# Nanobody mutations against a putative heme iron utilization protein

An arginine on a β-strand marks one part of this site on a putative heme iron utilization protein from Hyphomicrobiales. Leucines and aromatic residues occupy neighboring loops and helices.

Target sequence: MTEKTDVLREMDDSAVRLIRRLMRSARHAVIATLEPQTGNPIATRIGVSTDHDGTPITLVSALAAHTPALLADPRCSLLVGELGKGDPLAYARMTISAKAKEVIKGSADHTRIEWRYLSHLPKSKLYVGLGDFRFFRLEPENTKLNGGFGRAYQLEAKEWLSLSPVNAELAAAEKNAVDHMNEDHADAIALYARYYAKLPDGKWRITGIDADGFDIADGDEVARIFFEKPLESAKDMHMTLVRMAGEARAGLEADQTSA

Starting nanobody (VHH): QVQLQESGGGLVQPGGSLRLSCTASESKLKLYAMGWYRQISGKERELVARIQVPRKRVDYSDSVKGRFTITRDNTKNTVYLQMNSLKRGDTAVYYCNAMFIDDDDILAIWGQGTQVTVSS

The two are predicted to dock like this:
């Protein structure tokens, strides 16, 4: 009893970082929902991205079992986890208890969420305009993280969500900043992938920026890169990314001379 | 594994017509939508025409409305694109696309592409 409580307390900051990494890196999840007529649990797969505060967002078809379920009862749970070889229970994963909220077509939220979702999951462009697809925010309440090897953490959503007072400002600036970096600064993005994400060279692009960091992708390969400190304004986006490119270049040069 | 068999296309003069055909191989997955996209040189791939199977809804891009007609053989997974009153701007590679949906998966399959050239 006491040892378990102490372990959870000691690991709170690392648990928050791991939850955020798992959530921001996820592009698919398992969702548990309730059948409308029976209340029986159903588990299905969904595509997933995140809003600026880290809330999961999804685009779902009326033909999928989870869609009528969420419309009838918004209670749901998400399973998000790392994949790997060997014992699957040794990998970090988390369960997020959430309530679904439909994103209303024609709203400013719909425009923002559609852009982010398609930036993170571009294959969804094929069906986003179909009339029976709709977006949901899956608003988290509680999270249970298994860090692997029996370590467990439980956090309220407010403890790990990126609840920044500038989220609306960042959201309004995001598309232009992402487009500018992708159009004009491919060399910088390559440096981010190599230095911060420790990934091989590729055709990396930025797919989203929030207060805590940014996301890159090369096809189906995705990575999350955190800022050293949260952004405090939309003005900070470009300058922070320029600074990080310089740091990456210097770090990679130092690595070459030390070999 | 689902495969698409495309046919049709070729060279035609402005004002002419062509008919494209695309057949999806049989699958345990339910066909959700099927249609055609095109890539004009130097541009991104864009929707031309699409049939949504469950709702029997047809979508056309504004640039082809009234000139192109998509139809489906209800007994097969086959769609046809009748392209009339062709213009030089319709020159592109035309890709058949089929979307299948399972309980929780959407699978999109692309054809190899068919060249349509409108030249006087």
């Amino acid at each position: 009893m006491t040892e378990k409580t102490d372990v959870l307390r000691e690991m709170d900051d690392s648990a928050v970082r791991l939850i955020r990494r798992l959530m921001r890196s996820a592009r698919h999840a398992v969702i548990a929902t309730l059948e409308p007529q029976t209340g029986n649990p159903i588990a299905t797969r969904i595509g997933v991205s995140t809003d600026h505060d880290g809330t999961p967002i999804t685009l779902v078809s009326a033909l999928a079992a989870h869609t009528p379920a969420l419309l009838a009862d918004p209670r749901c749970s998400l399973l998000v986890g790392e994949l790997g070889k060997g014992d699957p229970l040794a990998y970090a994963r988390m369960t997020i208890s959430a309530k679904a909220k439909e994103v209303i077509k024609g709203s400013a939220d719909h425009t923002r969420i559609e852009w982010r979702y398609l930036s993170h999951l571009p294959k969804s462009k094929l069906y986003v305009g179909l009339g029976d697809f709709r977006f949901f925010r899956l608003e988290p309440e509680n999270t249970k993280l298994n860090g692997g090897f029996g370590r467990a953490y439980q956090l309220e959503a407010k403890e790990w969500l990126s609840l920044s007072p500038v989220n609306a400002e960042l959201a309004a600036a995001e598309k232009n900043a992402v487009d500018h970096m992708n159009e004009d600064h491919a060399d910088a993005i390559a440096l981010y992938a190599r230095y911060y994400a420790k990934l091989p060279d590729g055709k990396w692009r930025i797919t989203g920026i929030d207060a805590d960091g940014f996301d890159i992708a090369d096809g189906d390969e995705v990575a999350r890169i955190f800022f050293e400190k949260p952004l405090e304004s939309a003005k900070d986006m470009h300058m922070t990314l320029v600074r990080m490119a310089g740091e990456a270049r210097a770090g990679l040069e130092a690595d070459q001379t030390s070999a | 594994q689902v495969q698409l068999q495309e046919s049709g296309g070729g060279l035609v003069q402005p004002g002419g017509s062509l008919r494209l055909s695309c057949t999806a191989s049989e699958s345990k997955l339910k066909l959700y939508a099927m249609g055609w996209y095109r890539q004009i040189s130097g541009k991104e791939r864009e929707l031309v025409a699409r049939i949504q199977v469950p709702r029997k809804r047809v979508d056309y891009s504004d640039s082809v409305k009234g000139r192109f007609t998509i139809t489906r053989d209800n007994t097969k997974n086959t769609v046809y694109l009748q392209m009339n009153s062709l213009k030089r701007g319709d020159t592109a590679v035309y890709y058949c696309n089929a979307m299948f949906i399972d309980d929780d998966d959407i699978l999109a399959i692309w054809g190899q592409g068919t060249q349509v050239t409108v030249s006087s």

All structures and binding effects here are predicted by computation, not measured in a laboratory. Numbering is sequential along each chain. Mutations are always in the nanobody, and each mutant is made from and compared with the best design so far.

## P54R

Pro54 lies in CDR2, and its contacts are unknown because the starting design has no reliable pose. The mutation is predicted to be beneficial and is kept. Arg54 rests against target Leu63, although removing proline's backbone constraint may matter as much.

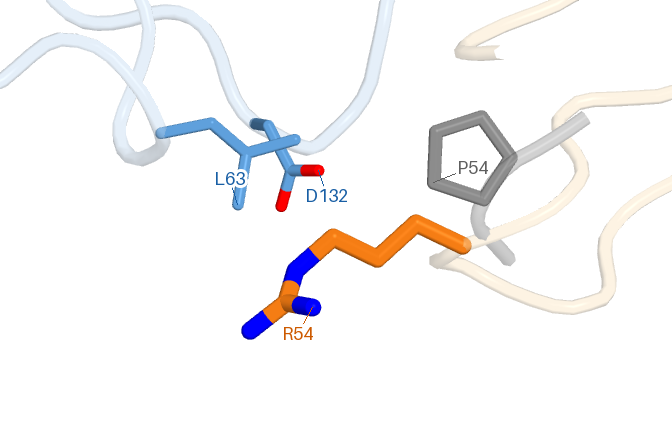
P54R with target Leu63 and Asp132; close-ups show old side chains in gray, new ones in orange and target residues in blue. Only one of the repeated predictions is pictured each time, with dashes for its possible hydrogen bonds; the text counts only contacts that most of the models share.

## Y32L and A108I

CDR1 Tyr32 touches target Leu63, Leu130 and Phe133 and hydrogen-bonds to Asp132, while CDR3 Ala108 grazes target Leu126. The pair is predicted to be beneficial and carries forward. Leu32 retains Leu63 and Phe133, Ile108 meets Leu126 and Tyr127, and nanobody Ala33 reaches Leu130. Better hydrophobic fit may outweigh the loss of nanobody Arg55's salt bridge to Asp132.

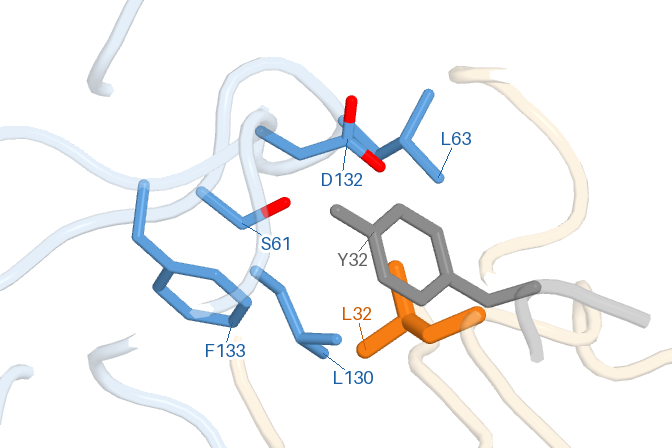
Y32L with target Leu63, Leu130, Asp132 and Phe133.

## Q52D and D104S

CDR2 Gln52 contacts target Leu130 and hydrogen-bonds to the Gly131 backbone. CDR3 Asp104 touches target Thr44 and binds Arg45 by a salt bridge and a backbone hydrogen bond. Predicted to be beneficial, both mutations stay. The new residues preserve everything but the salt bridge, and nanobody Arg54 now touches Asp132. These contacts do not clearly explain the gain.

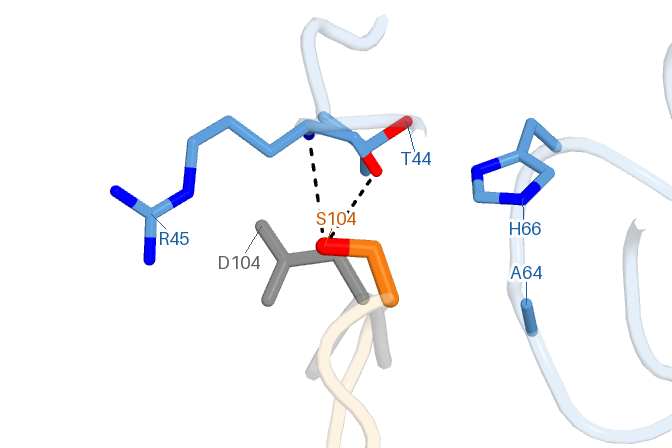
D104S with target Thr44 and Arg45.

## S104G and D105E

Ser104 contacts target Thr44 and Arg45, and its CDR3 neighbor Asp105 forms a salt bridge with Arg45. This mutant is predicted to be neutral and is not adopted. Gly104 makes only glancing contact, whereas Glu105 keeps the bridge, touches target Ile46 and hydrogen-bonds to His28. A loss and a gain may cancel.

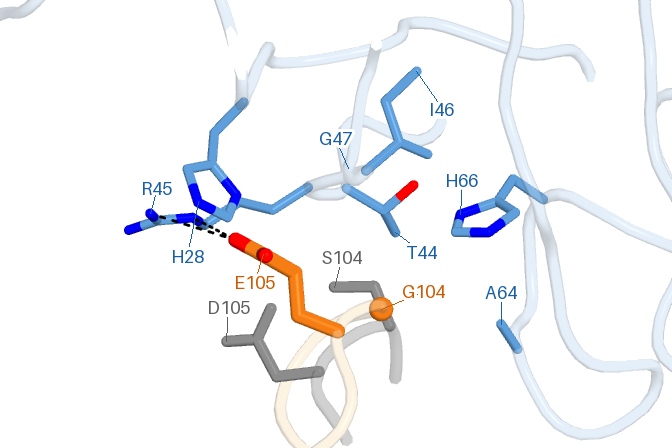
S104G and D105E with target His28, Thr44, Arg45 and Ile46.

## L32A

Leu32 sits against target Phe133. Shortening it is predicted to be strongly deleterious, so leucine stays. Ala32 only brushes target Leu63, and nanobody Asp52 loses its hydrogen bond to Gly131. Although nanobody Met99 shifts toward Phe133, it apparently cannot replace the missing hydrophobic bulk.

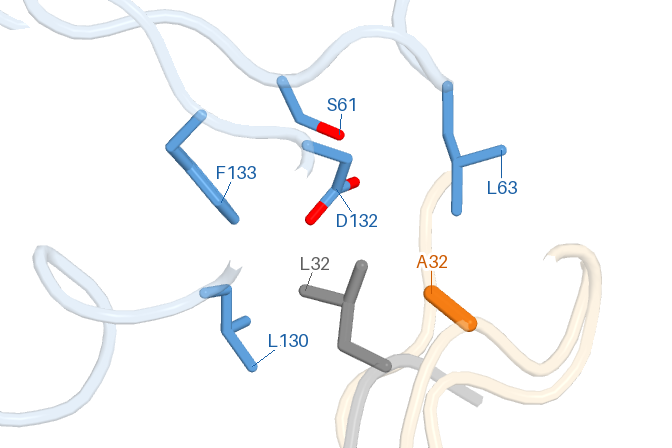
L32A with target Leu63 and Phe133.

## S104T

Ser104 touches target Thr44 and hydrogen-bonds to the Arg45 backbone. Threonine is predicted to be deleterious and is dropped. It contacts target Thr44 and His66 without that hydrogen bond, perhaps because its branching repositions the hydroxyl.

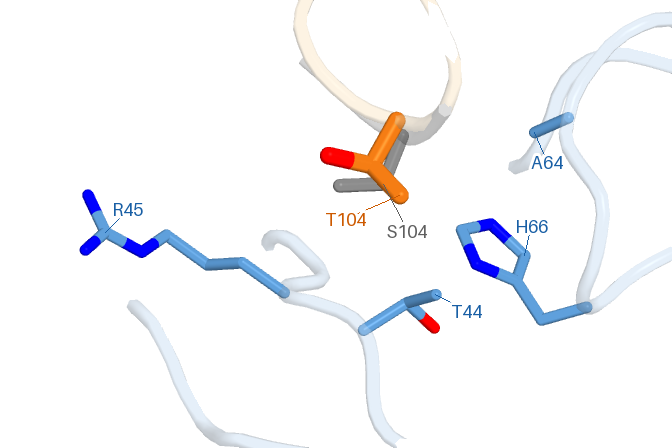
S104T with target Thr44, Arg45 and His66.

## R54S

Arg54 lies against target Leu63 and Asp132. The mutation is predicted to be neutral, and arginine remains. Ser54 trades that packing for a hydrogen bond to Asp132, suggesting that a positive charge is not essential here.

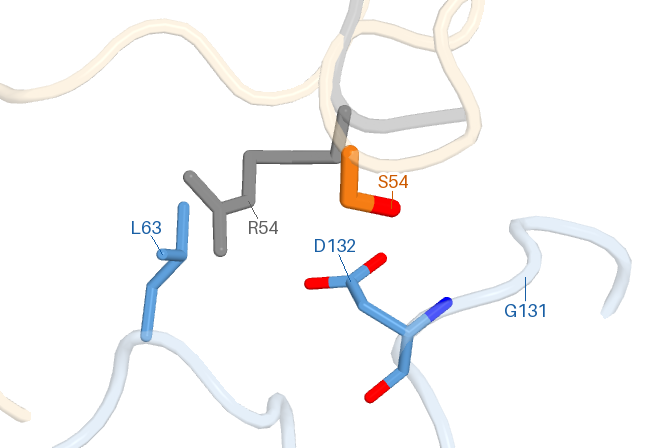
R54S with target Leu63 and Asp132.

## L107Q

CDR3 Leu107 has no persistent contact with the target. Its replacement is predicted to be beneficial and joins the best design so far. Gln107 makes no lasting contact either, but nanobody Arg54 gains a salt bridge to target Asp132, while nanobody Asp103 loses a backbone hydrogen bond to target Ala65. The effect is presumably indirect.

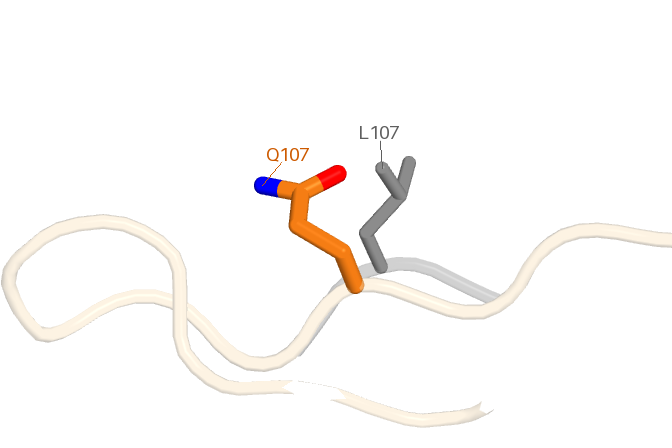
L107Q, with no target residue near enough to draw.

## S104A and I106V

Ser104 touches target Thr44, and CDR3 Ile106 packs against target Tyr127 and Phe133. The double mutant is predicted to be deleterious and is set aside. Both smaller residues keep the same partners, so the contacts leave the result unexplained; looser packing is one possibility.

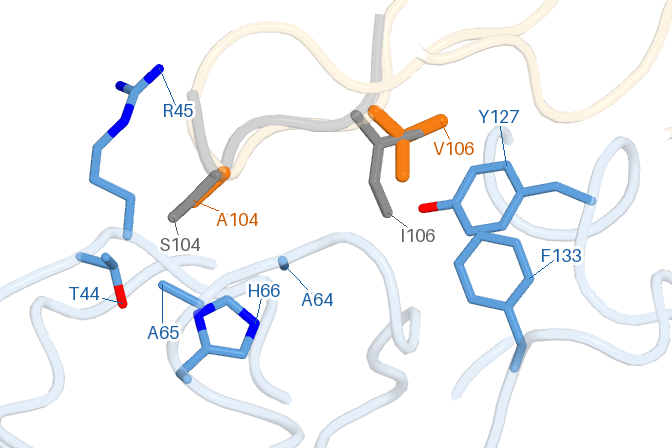
S104A and I106V with target Thr44, Tyr127 and Phe133.

## L32K, D52M and R55H

Leu32 contacts target Phe133, and Asp52 engages target Leu130 and the Gly131 backbone. CDR2 Arg55 touches target Gly131 and sits near the like charge of target Lys105. Together, the mutations are predicted to be strongly deleterious and are discarded. The pose changes: Lys32 and Met52 meet Leu63, Met52 also touches Asp132, and His55 disengages. Charge at a hydrophobic position and the lost hydrogen bond are both plausible causes.

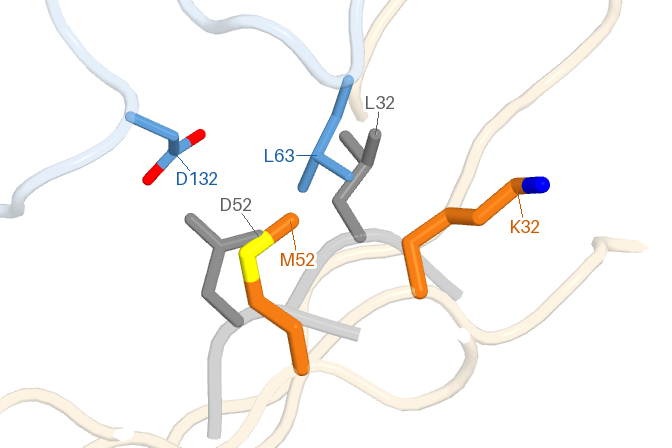
L32K and D52M with target Leu63 and Asp132, the old binder overlaid on the new pose.

## R55I, S104N and D105E

Arg55 touches target Gly131 near target Lys105, Ser104 contacts target Thr44, and nanobody Asp105 pairs with target Arg45. The combination is predicted to be beneficial and becomes the best design so far.

Ile55 keeps the Gly131 contact without the like charge. Asn104 adds target Ala64 and a hydrogen bond to the Ala65 backbone, and Glu105 packs along Arg45 while retaining the salt bridge. Nanobody Arg57 also gains a hydrogen bond to the target's Gly129 backbone. Reduced repulsion and longer reach may both help, but no mutation is isolated.

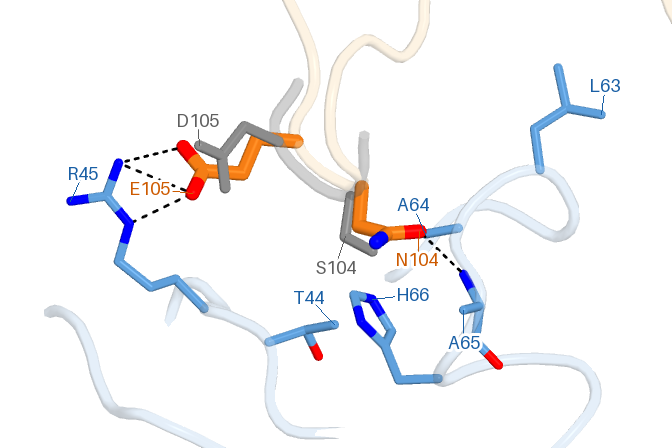
S104N and D105E with target Thr44, Arg45, Ala64 and Ala65.

## N104K

Asn104 contacts target Thr44 and Ala64 and hydrogen-bonds to the Ala65 backbone. Lysine is predicted to be strongly deleterious, so asparagine is retained. Lys104 merely skims target Arg45, and nanobody Ile101 leaves target Ser61. A long cation probably fits poorly beside that arginine.

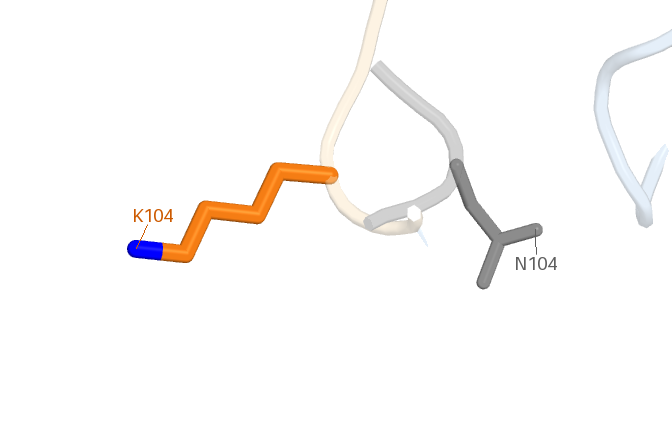
N104K, with the old binder overlaid on the new pose and no target residue near enough to draw.

## R50Y, D52W and M99F

CDR2 Arg50 and Asp52 hydrogen-bond to the backbones of target Leu126 and Gly131, respectively, and both touch Leu130. CDR3 Met99 contacts target Leu126, Tyr127 and Leu130. This mutant is predicted to be strongly deleterious and goes no further. Both hydrogen bonds vanish, Tyr50 disengages and Phe99 loses Leu130, though Trp52 still touches it. The rigid rings may be too bulky for this surface.

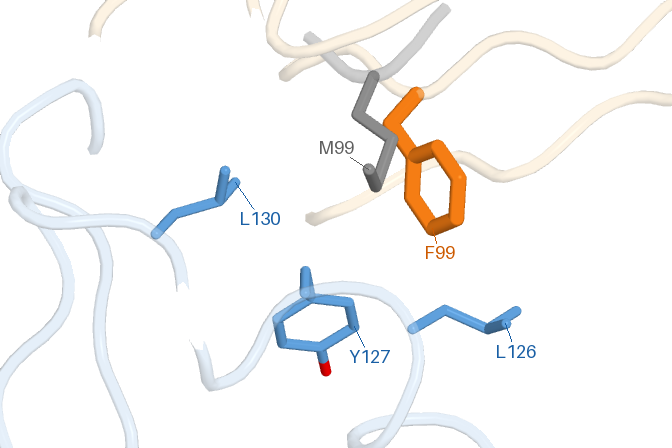
M99F with target Leu126, Tyr127 and Leu130.

## L31K and E105R

CDR1 Leu31 grazes target Leu63, and Glu105 forms the salt bridge with target Arg45. The pair is predicted to be strongly deleterious and is not kept. Neither new residue holds a contact, and nanobody Asn104 loses its hydrogen bond to Ala65. Charge reversal opposite Arg45 is the likelier cause, though it is not tested alone.

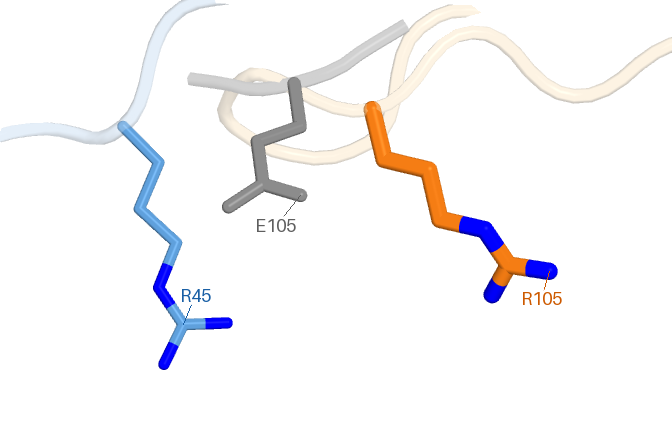
E105R with target Arg45.

## I55L and I106Q

Ile55 touches target Gly131, and Ile106 lies against target Tyr127 and Phe133. These mutations are predicted to be deleterious, and both isoleucines stay. The replacements keep those partners and Gln106 adds a hydrogen bond to Tyr127, but nanobody Arg54 leaves Leu63. Burying an amide against aromatic rings may cost more than the bond returns.

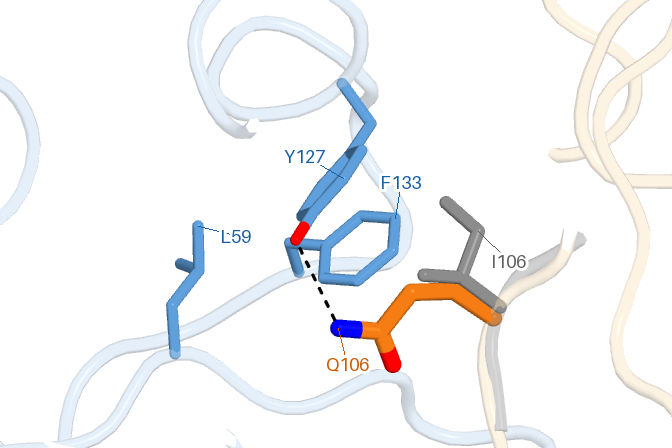
I106Q with target Tyr127 and Phe133.

## L32Y and R57N

Leu32 contacts target Leu63, Asp132 and Phe133, while CDR2 Arg57 hydrogen-bonds to the target's Gly129 backbone. Predicted to be strongly deleterious, the mutant is abandoned. Tyr32 additionally reaches target Ser61 and Leu130, but nanobody Ile101 loses Ser61 and Asn57 disengages. Crowding by tyrosine, the lost hydrogen bond or both could be responsible.

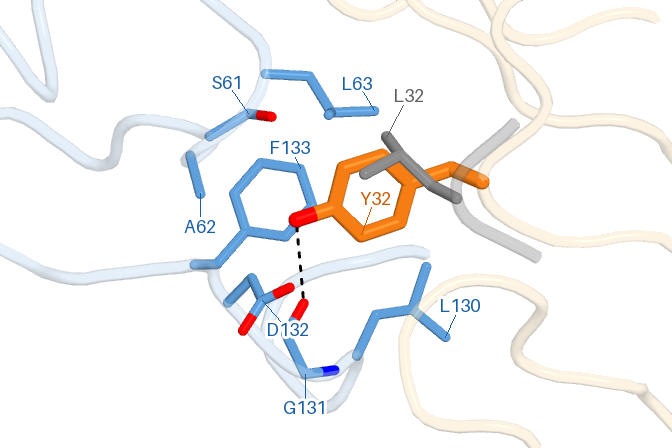
L32Y with target Ser61, Leu63, Leu130, Asp132 and Phe133.

## The final design

The best design overall carries Y32L, Q52D, P54R, R55I, S104N, D105E, L107Q and A108I. It has a confidently modelled interface and is predicted to be far better than the start.

Final sequence: QVQLQESGGGLVQPGGSLRLSCTASESKLKLLAMGWYRQISGKERELVARIDVRIKRVDYSDSVKGRFTITRDNTKNTVYLQMNSLKRGDTAVYYCNAMFIDDNEIQIIWGQGTQVTVSS

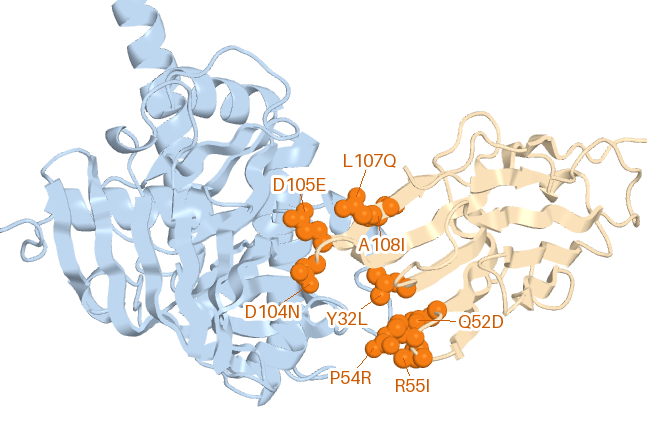
The final complex, with the target pale blue, the nanobody pale orange and side chains that differ from the start as orange spheres.

## What this target wants from a binder

The predictions favor aliphatic side chains against the target's Leu63, Leu126, Tyr127, Leu130 and Phe133. Nanobody Leu32, Met99, Ile101, Ile106 and Ile108 supply them, supported by Ala33 and framework Tyr37 and Trp110. Leucine is the preferred residue among those tried at position 32.

They also favor polar groups that reach the target's backbone: nanobody Arg50 to Leu126, Asp52 to Gly131, Arg57 to Gly129 and Asn104 to Ala65. Target Arg45 suits an acidic residue at nanobody position 105. Near target Asp132, position 54 accepts arginine or serine, while uncharged Ile55 avoids repelling target Lys105. Position 107 prefers glutamine to leucine despite making no steady contact.

The models disfavor alanine at position 32, and threonine or lysine at 104. From combined mutations, and so less certainly, they also warn against a positive charge at 105, smaller or polar residues at 106, and aromatic rings crowded around target Leu130.